The target is a DUF3567 family protein from Betaproteobacteria.

Target sequence: MNLVYVSPQYQVVEYAGERGGFELINRQLGVGTYLRGEMADKFRRSLSDVFQEEPTEELVDEFLGNFDELMRQPAVFH

Starting nanobody, numbered sequentially along the chain: EVQLVESGGGTVQPGGSLRLSCEVSGTISKIIVSGWDRQAPGKQRELVATINSVGITRYADSVKGRFAISRDKDKNTVYLEMNNLKPEDTAVYYCDVLFIGSDPLLARLSWGQGTQVTVSS

This is the structural model for those sequences.
């Protein structure tokens, strides 16, 4: 696994292999969701685009906040 | 449930302009990333442009400076303005979106049937 991003509000972890994808974690609520397959590929590209434009924590957290409704599974912080 | 309707394709002369539209409708909570791919006959499908939920864009090198992607959040519509069109831009253009559906509440991918763009003298 690879820790891609951490803020007070969010954590993003990338996993390799057949079950590869991204775990998106709301650290304040202790919940998360998982993106895999083609969705993970599009997420990876878009997150990379956010990082390339001198990102602030505020900008990255705004992007991740669009997934708040999906982050409903109990999560284990890494 | 969720439908993508592409429009704005057609035939133009080299140097001409077209504006593609992709209207997204249905049970949608949020659009995360939207964009355009294209596929010319006998060629692989290629990314043309994307715009994400925070307004950051990406373009293929072959269209930088000529194409502009934008979106209208009120209408859930994505636009591709194509200027200074060249014969190599001839392709079927597909709108695609990564979105969060509202019923059921799931991340989903969808894309349209495509719209033809032909650039010929």
């Amino acid at each position: 696994m690879n820790l891609v991003y951490v803020s007070p509000q969010y954590q993003v972890v990338e996993y390799a292999g057949e079950r590869g994808g991204f775990e998106l974690i709301n650290r304040q609520l202790g919940v998360g969701t998982y993106l895999r397959g083609e969705m993970a590929d599009k997420f990876r590209r878009s997150l990379s685009d956010v990082f390339q434009e001198e990102p602030t924590e505020e900008l990255v957290d705004e992007f991740l906040g669009n997934f708040d409704e999906l982050m409903r599974q109990p999560a284990v912080f890494h | 449930e969720v439908q993508l309707v592409e429009s704005g394709g057609g035939t133009v002369q080299p140097g001409g302009s077209l504006r593609l539209s992709c209207e997204v409708s249905g049970t949608i909570s949020k659009i995360i990333v939207s964009g355009w791919d294209r596929q010319a006959p006998g060629k692989q499908r290629e990314l043309v442009a994307t715009i994400n939920s925070v307004g950051i864009t990406r373009y293929a090198d072959s269209v930088k400076g000529r194409f502009a992607i934008s979106r209208d959040k009120d209408k859930n519509t994505v636009y591709l303005e194509m200027n200074n069109l060249k014969p190599e831009d001839t392709a079927v253009y597909y709108c695609d979106v990564l979105f969060i559906g509202s019923d059921p509440l799931l991340a989903r991918l969808s894309w349209g049937q495509g719209t033809q763009v032909t650039v010929s003298s």

Every structure and binding outcome here comes from computation, with no experimental measurement behind it.

## Candidate 1: CDR2 and CDR3

R58I/D96P is predicted to bind much more weakly than the starting design, which remains the incumbent. Each substitution removes a salt bridge: binder R58 pairs with target D49, and binder D96 with target K42. Proline may also distort the base of CDR3, but the candidate cannot be placed reliably on the target, so the cause is uncertain.

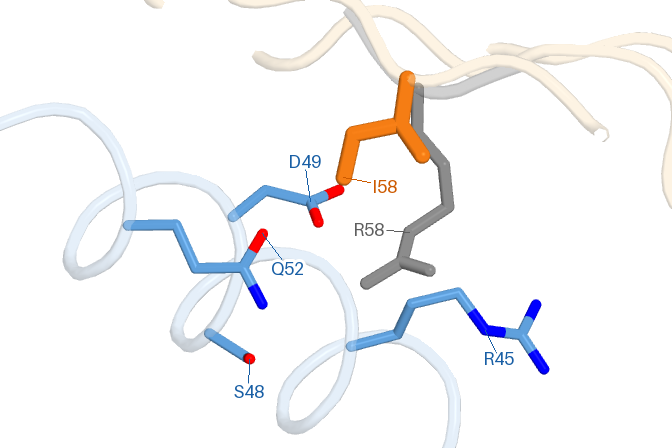
R58I overlaid on the incumbent's pose, with the old side chain gray, the new one orange and target R45, S48, D49 and Q52 blue. Each close-up shows one of several predicted models, with close polar atoms joined by dashes; the description keeps to bonds found in a majority of the models.

## Candidate 2: two neighbours in CDR2

With I56L/R58K, the modelled interaction gets far weaker. In the incumbent, I56 rests on target D49, V50 and E53, while R58 lies against target R45 and D49. Hydrophobicity and charge are preserved, yet no dependable binding mode emerges, suggesting that side-chain shape matters along this helix.

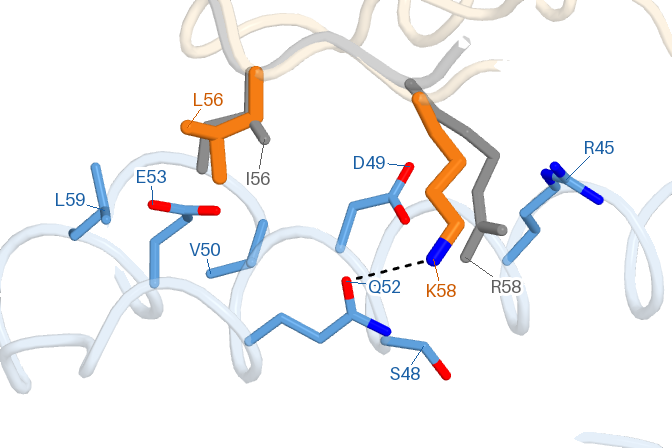
I56L and R58K beside target R45, D49, V50 and E53.

## Candidate 3: beta-branched side chains

V33I/D96T/I100V is markedly inferior by the score. Binder I33 gains packing against target K42 and S46, but T96 only grazes K42 where aspartate made a salt bridge, and V100 keeps target L70 while losing F67. Binder I32, L98 and L105 also shed contacts. These losses together plausibly outweigh the gain at 33.

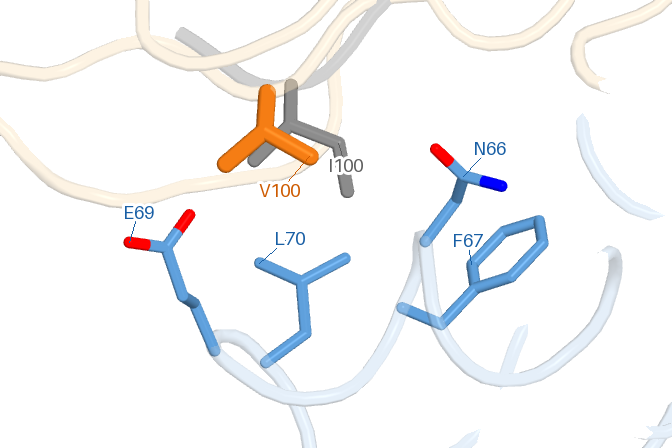
I100V near target N66, F67, E69 and L70.

## Candidate 4: arginines and a phenylalanine

S53R/L105R/L109F is expected to reduce affinity sharply. The incumbent's S53 hydrogen-bonds to target N66, its L105 sits on E69 and L70, and its L109 covers E38, M39 and K42. All three replacements are larger and could crowd these sites, though without a trustworthy pose their contacts are unknown.

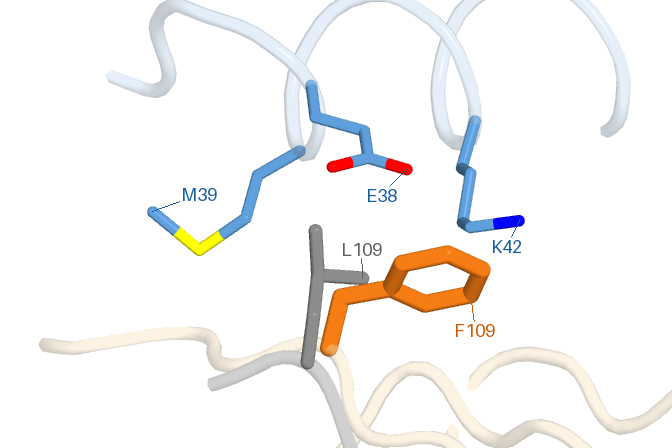
L109F superimposed on the incumbent's pose, with target E38, M39 and K42.

## Candidate 5: aromatics and a glutamate

R58Y/L105E/A107W is predicted to be strongly deleterious. No convincing complex forms, so only the old contacts offer clues. Tyrosine cannot keep the salt bridge to target D49, glutamate would bring like charge toward target E69, and tryptophan may not fit where alanine just brushes target L35, M39 and L70.

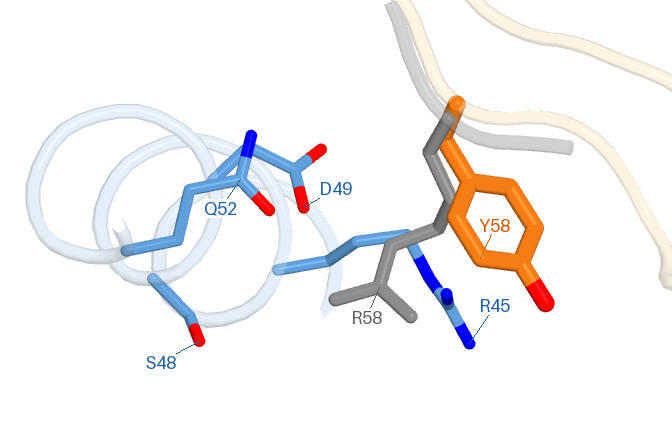
R58Y with target R45, S48, D49 and Q52.

## Candidate 6: rings at 58 and 98

R58H/L98F is predicted to bind more tightly and becomes the incumbent. Binder H58 gives up the salt bridge to target D49, but replaces a like-charge encounter with target R45 by a hydrogen bond. Binder F98 keeps leucine's contacts with target M39 and K42 and reaches the rings of F43 and F67. Relieved repulsion, aromatic packing or both could explain the gain, which comes despite binder I56 leaving target E53 and binder L105 leaving target L70.

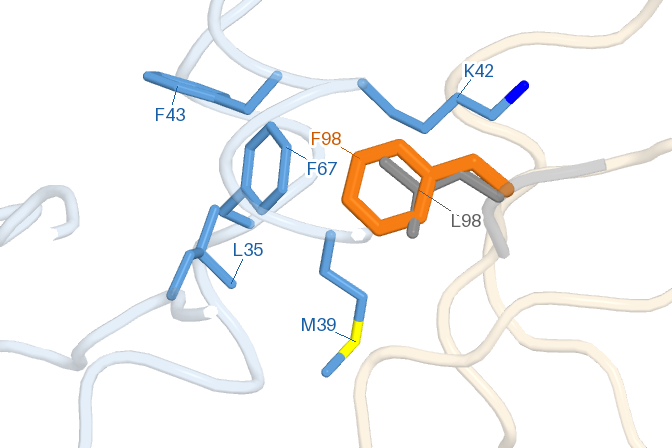
L98F among target L35, M39, K42, F43 and F67.

## Candidate 7: a pair in CDR1

The modelled interaction becomes much weaker with S29R/I32L. Binder S29 hydrogen-bonds to target E69, which the arginine hardly meets, and L32 retains target N66 and F67 but lets go of F63. Binder K30, N52 and S53 gain contacts around target F63 and N66, while CDR3 loses packing on F43, F67 and E69. The missing hydrogen bond may contribute, but its effect is not isolated.

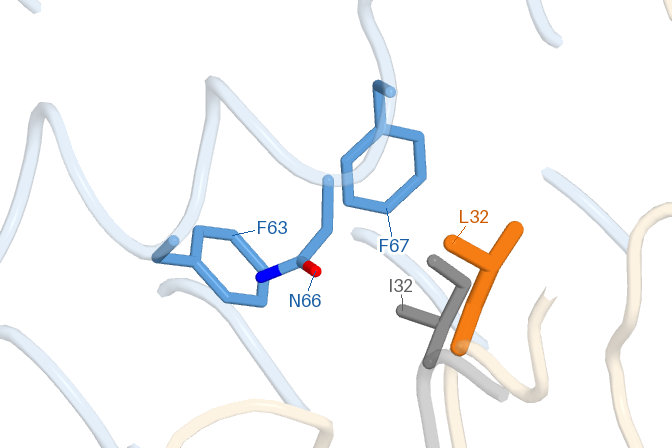
I32L against target F63, N66 and F67.

## Candidate 8: one substitution in each loop

V33I/V54I/R108V is predicted to be neutral, so the incumbent stays. Binder I33 adds packing on target K42 and S46, I54 meets the same L59, E62 and F63 as valine, and V108 abandons a marginal contact with M39. Elsewhere, binder N52, S53 and A107 gain packing as I32, F98 and I100 lose some, apparently an even exchange.

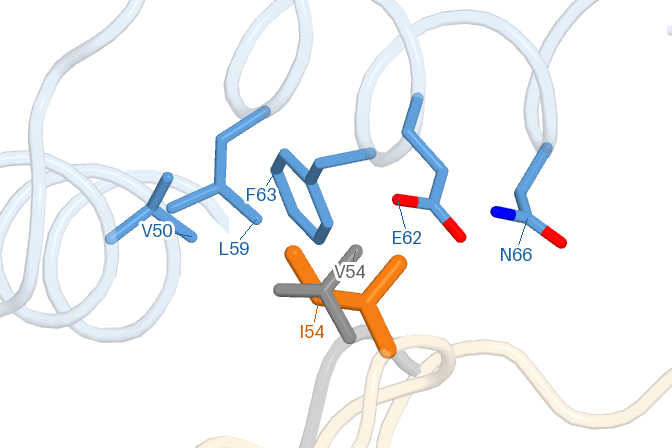
V54I facing target V50, L59, E62, F63 and N66.

## Candidate 9: positions 29 and 33

S29R/V33I is level with the incumbent by the score and is not kept. This time binder R29 forms a salt bridge with target E69, and I33 again lies against K42 and S46. Binder F98 gains target L35 but loses K42 and F43. Arginine at 29 thus seems tolerable when it actually engages the glutamate.

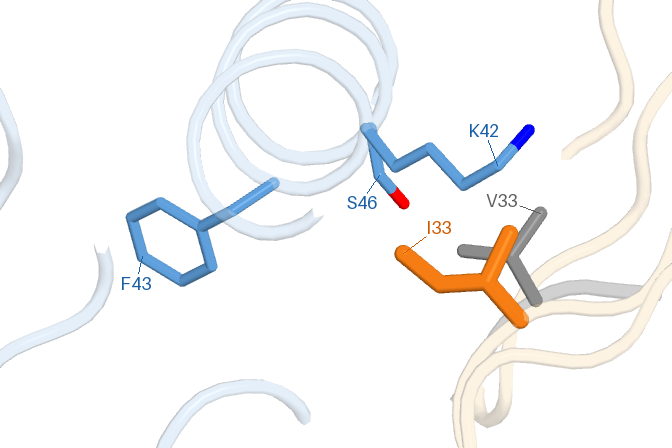
V33I next to target K42, F43 and S46.

## Candidate 10: CDR1 with position 99

I32L/V33I/F99Y is expected to enhance affinity, and all three substitutions are carried forward. Binder I33 packs against target K42 and S46, where valine only skimmed S46. Binder L32 holds target N66 and F67 and releases F63, which binder N52 picks up, while K30 gains a hydrogen bond to target N66 and S53 settles against it. Neither residue at 99 makes lasting contact.

Much the same rearrangement, including the lost CDR3 packing, occurs in candidate 7, and I33 appears in two neutral candidates. The contacts therefore do not fully explain this gain.

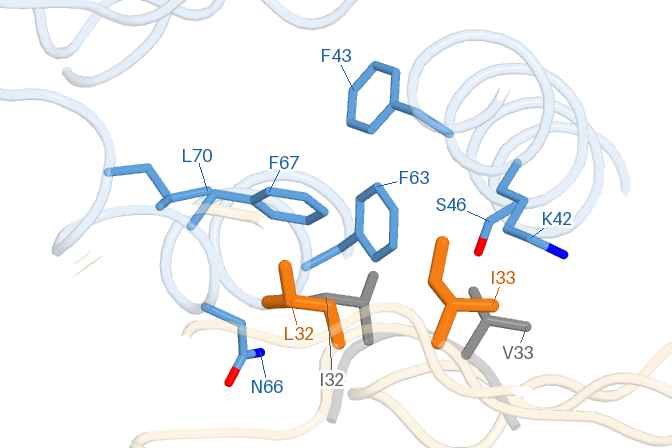
I32L and V33I with target K42, S46, F63, N66 and F67.

## Candidate 11: three smaller side chains

Predicted affinity is essentially unchanged by I56V/S102A/L106T, and the incumbent is retained. Binder V56 spans target D49, V50 and E53 just as isoleucine does. Position 102 stays clear of the target, and 106 remains at the fringe of target L70, so the interface has little to register.

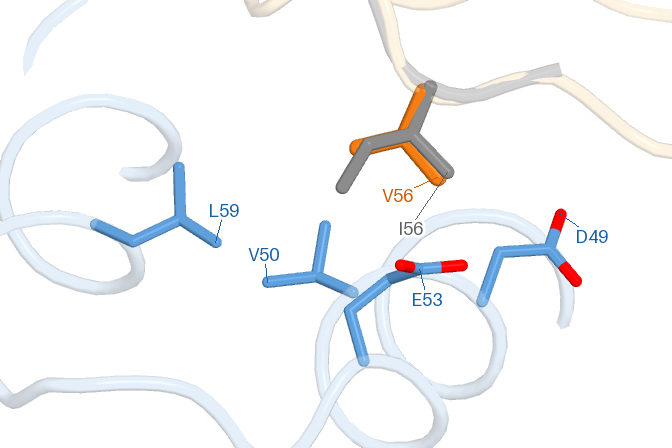
I56V over target D49, V50, E53 and L59.

## Candidate 12: a valine and two tyrosines

I56V/D96Y/R108Y is superior by the score and takes over as incumbent. Binder V56 keeps the same partners, and Y108, like the arginine, only grazes target M39. The conspicuous change is around target K42: Y96 replaces the salt bridge with packing, and binder framework residue W111 now lies against this lysine and hydrogen-bonds to target E38.

Aromatic rings suit lysine's long aliphatic stem and positive tip. That may more than repay the packing lost between binder L47 and target R45, and between binder F98 and K42, although D96Y is never tested alone.

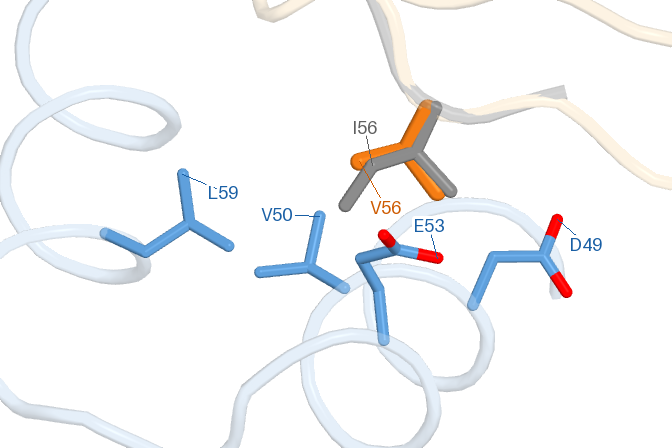
I56V alongside target D49, V50, E53 and L59.

## Candidate 13: two phenylalanines and a serine

L32F/N52S/Y96F is predicted to bind far more weakly. Binder F32 adds target L70 and F96 stays on K42, but S52 lacks asparagine's hydrogen bond to target S46. The bonds from binder W111 to target E38 and from the L105 backbone to target R72 also disappear. New framework salt bridges (binder D37 to target K42, binder R45 to target E38) seem not to compensate, perhaps partly because D37 also approaches the like-charged E38.

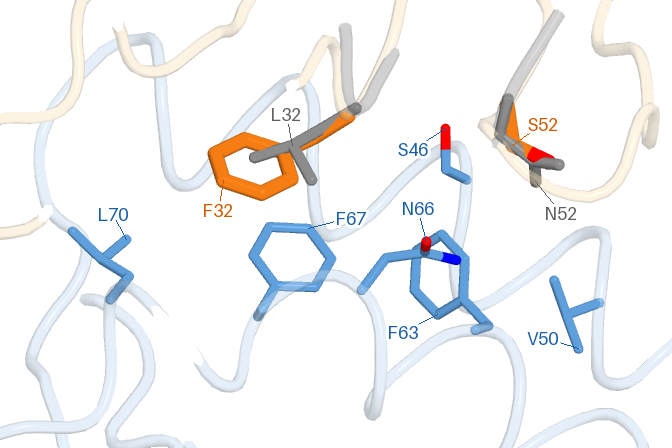
L32F and N52S near target S46, F63, N66, F67 and L70.

## Candidate 14: an isomer and an isostere

A large drop in affinity is expected from I33L/T50V. Binder L33 still meets target K42 and S46, and V50 loses only a glancing contact with D49, so the local changes explain little. Further away, binder K30 trades its hydrogen bond to target N66 for a salt bridge to E69, L109 leaves target M39, and W111 loses its bond to E38. The nanobody may be seating differently.

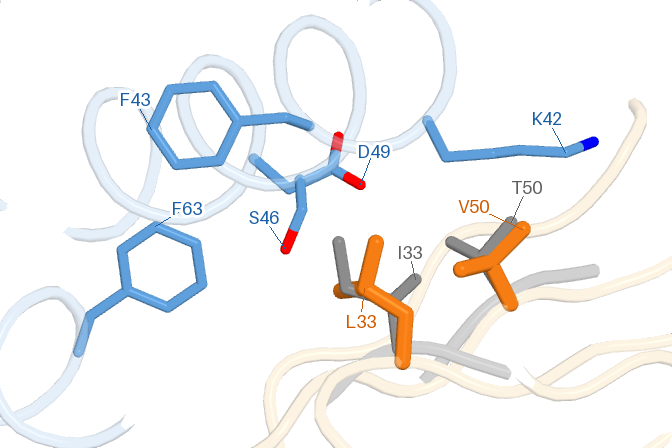
I33L and T50V with target K42, F43, S46, D49 and F63.

## Candidate 15: positions 29, 32 and 100

By the score, S29N/L32W/I100V is far inferior. Binder N29 preserves the hydrogen bond to target E69, and W32 adds packing on L70 and a bond to the N66 backbone. However, V100 withdraws from target L70, and binder L105, L109 and W111 lose interactions with target R72, M39 and E38, respectively. As in candidate 13, a ring at 32 reaches L70 while CDR3 loses contacts, hinting that the loops compete for space.

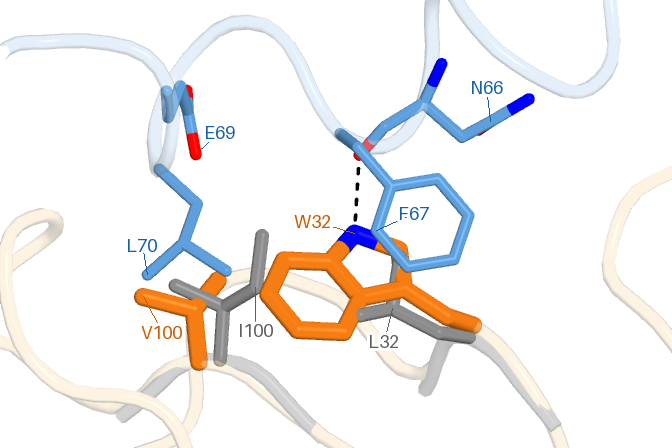
L32W and I100V around target N66, F67, E69 and L70.

## Candidate 16: positions 29 and 52

S29K/N52V is predicted to be highly deleterious. Binder K29 and V52 still touch target E69 and S46, respectively, but both hydrogen bonds are gone. Salt bridges appear from binder K30 to target E69 and from binder D37 to target K42, and again they seem a poor substitute for well-placed hydrogen bonds.

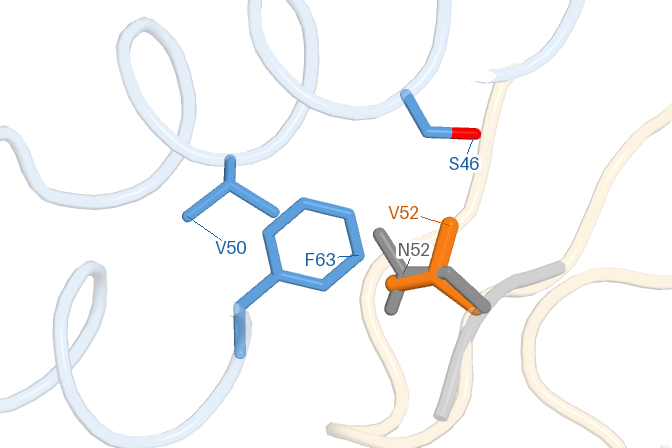
N52V beside target S46, V50 and F63.

## The final design

Candidate 12 is the best overall and is predicted to bind much more tightly than the start, with a confidently modelled interface. It carries I32L/V33I/I56V/R58H/D96Y/L98F/F99Y/R108Y, accumulated from candidates 6, 10 and 12.

Final sequence: EVQLVESGGGTVQPGGSLRLSCEVSGTISKILISGWDRQAPGKQRELVATINSVGVTHYADSVKGRFAISRDKDKNTVYLEMNNLKPEDTAVYYCYVFYIGSDPLLAYLSWGQGTQVTVSS

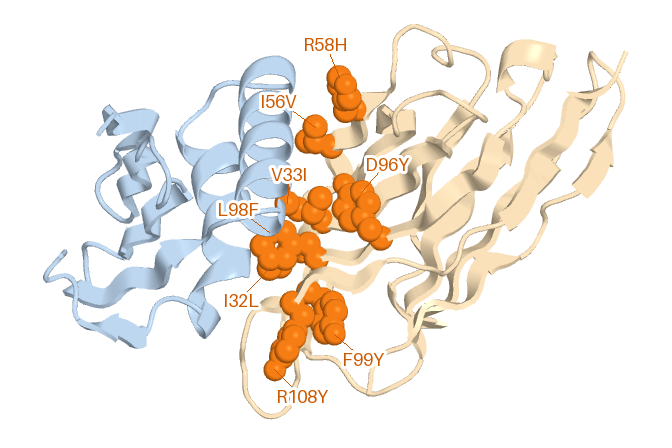
The final complex, with the target pale blue, the binder pale orange and side chains that differ from the start as orange spheres.

## What this target wants

Because substitutions always come in groups, preferences at single positions are inferences. Around target K42, the predictions favor aromatic and aliphatic packing from binder I33, Y96, L109 and W111, with no salt bridge required. They also favor a hydrophobic cover for target L35, M39, F67 and L70, supplied by binder F98, L32, I100 and A107. Modest aliphatic side chains, valine or isoleucine, suffice at binder 54 and 56, while histidine at 58 can hydrogen-bond to both target R45 and D49.

The favored interface keeps several other hydrogen bonds, running from binder to target: S29 to E69, K30 and S53 to N66, N52 to S46, the L105 backbone to R72, and W111 to E38. Binder positions 99, 102, 106 and 108 contribute little direct contact.

The predictions disfavor combinations that replace binder N52, shorten I100, put an aromatic ring at 32 or proline at 96, or charge position 105. Even conservative pairs such as I56L/R58K and I33L/T50V can be costly, so a new contact is best judged against what the rest of the interface loses.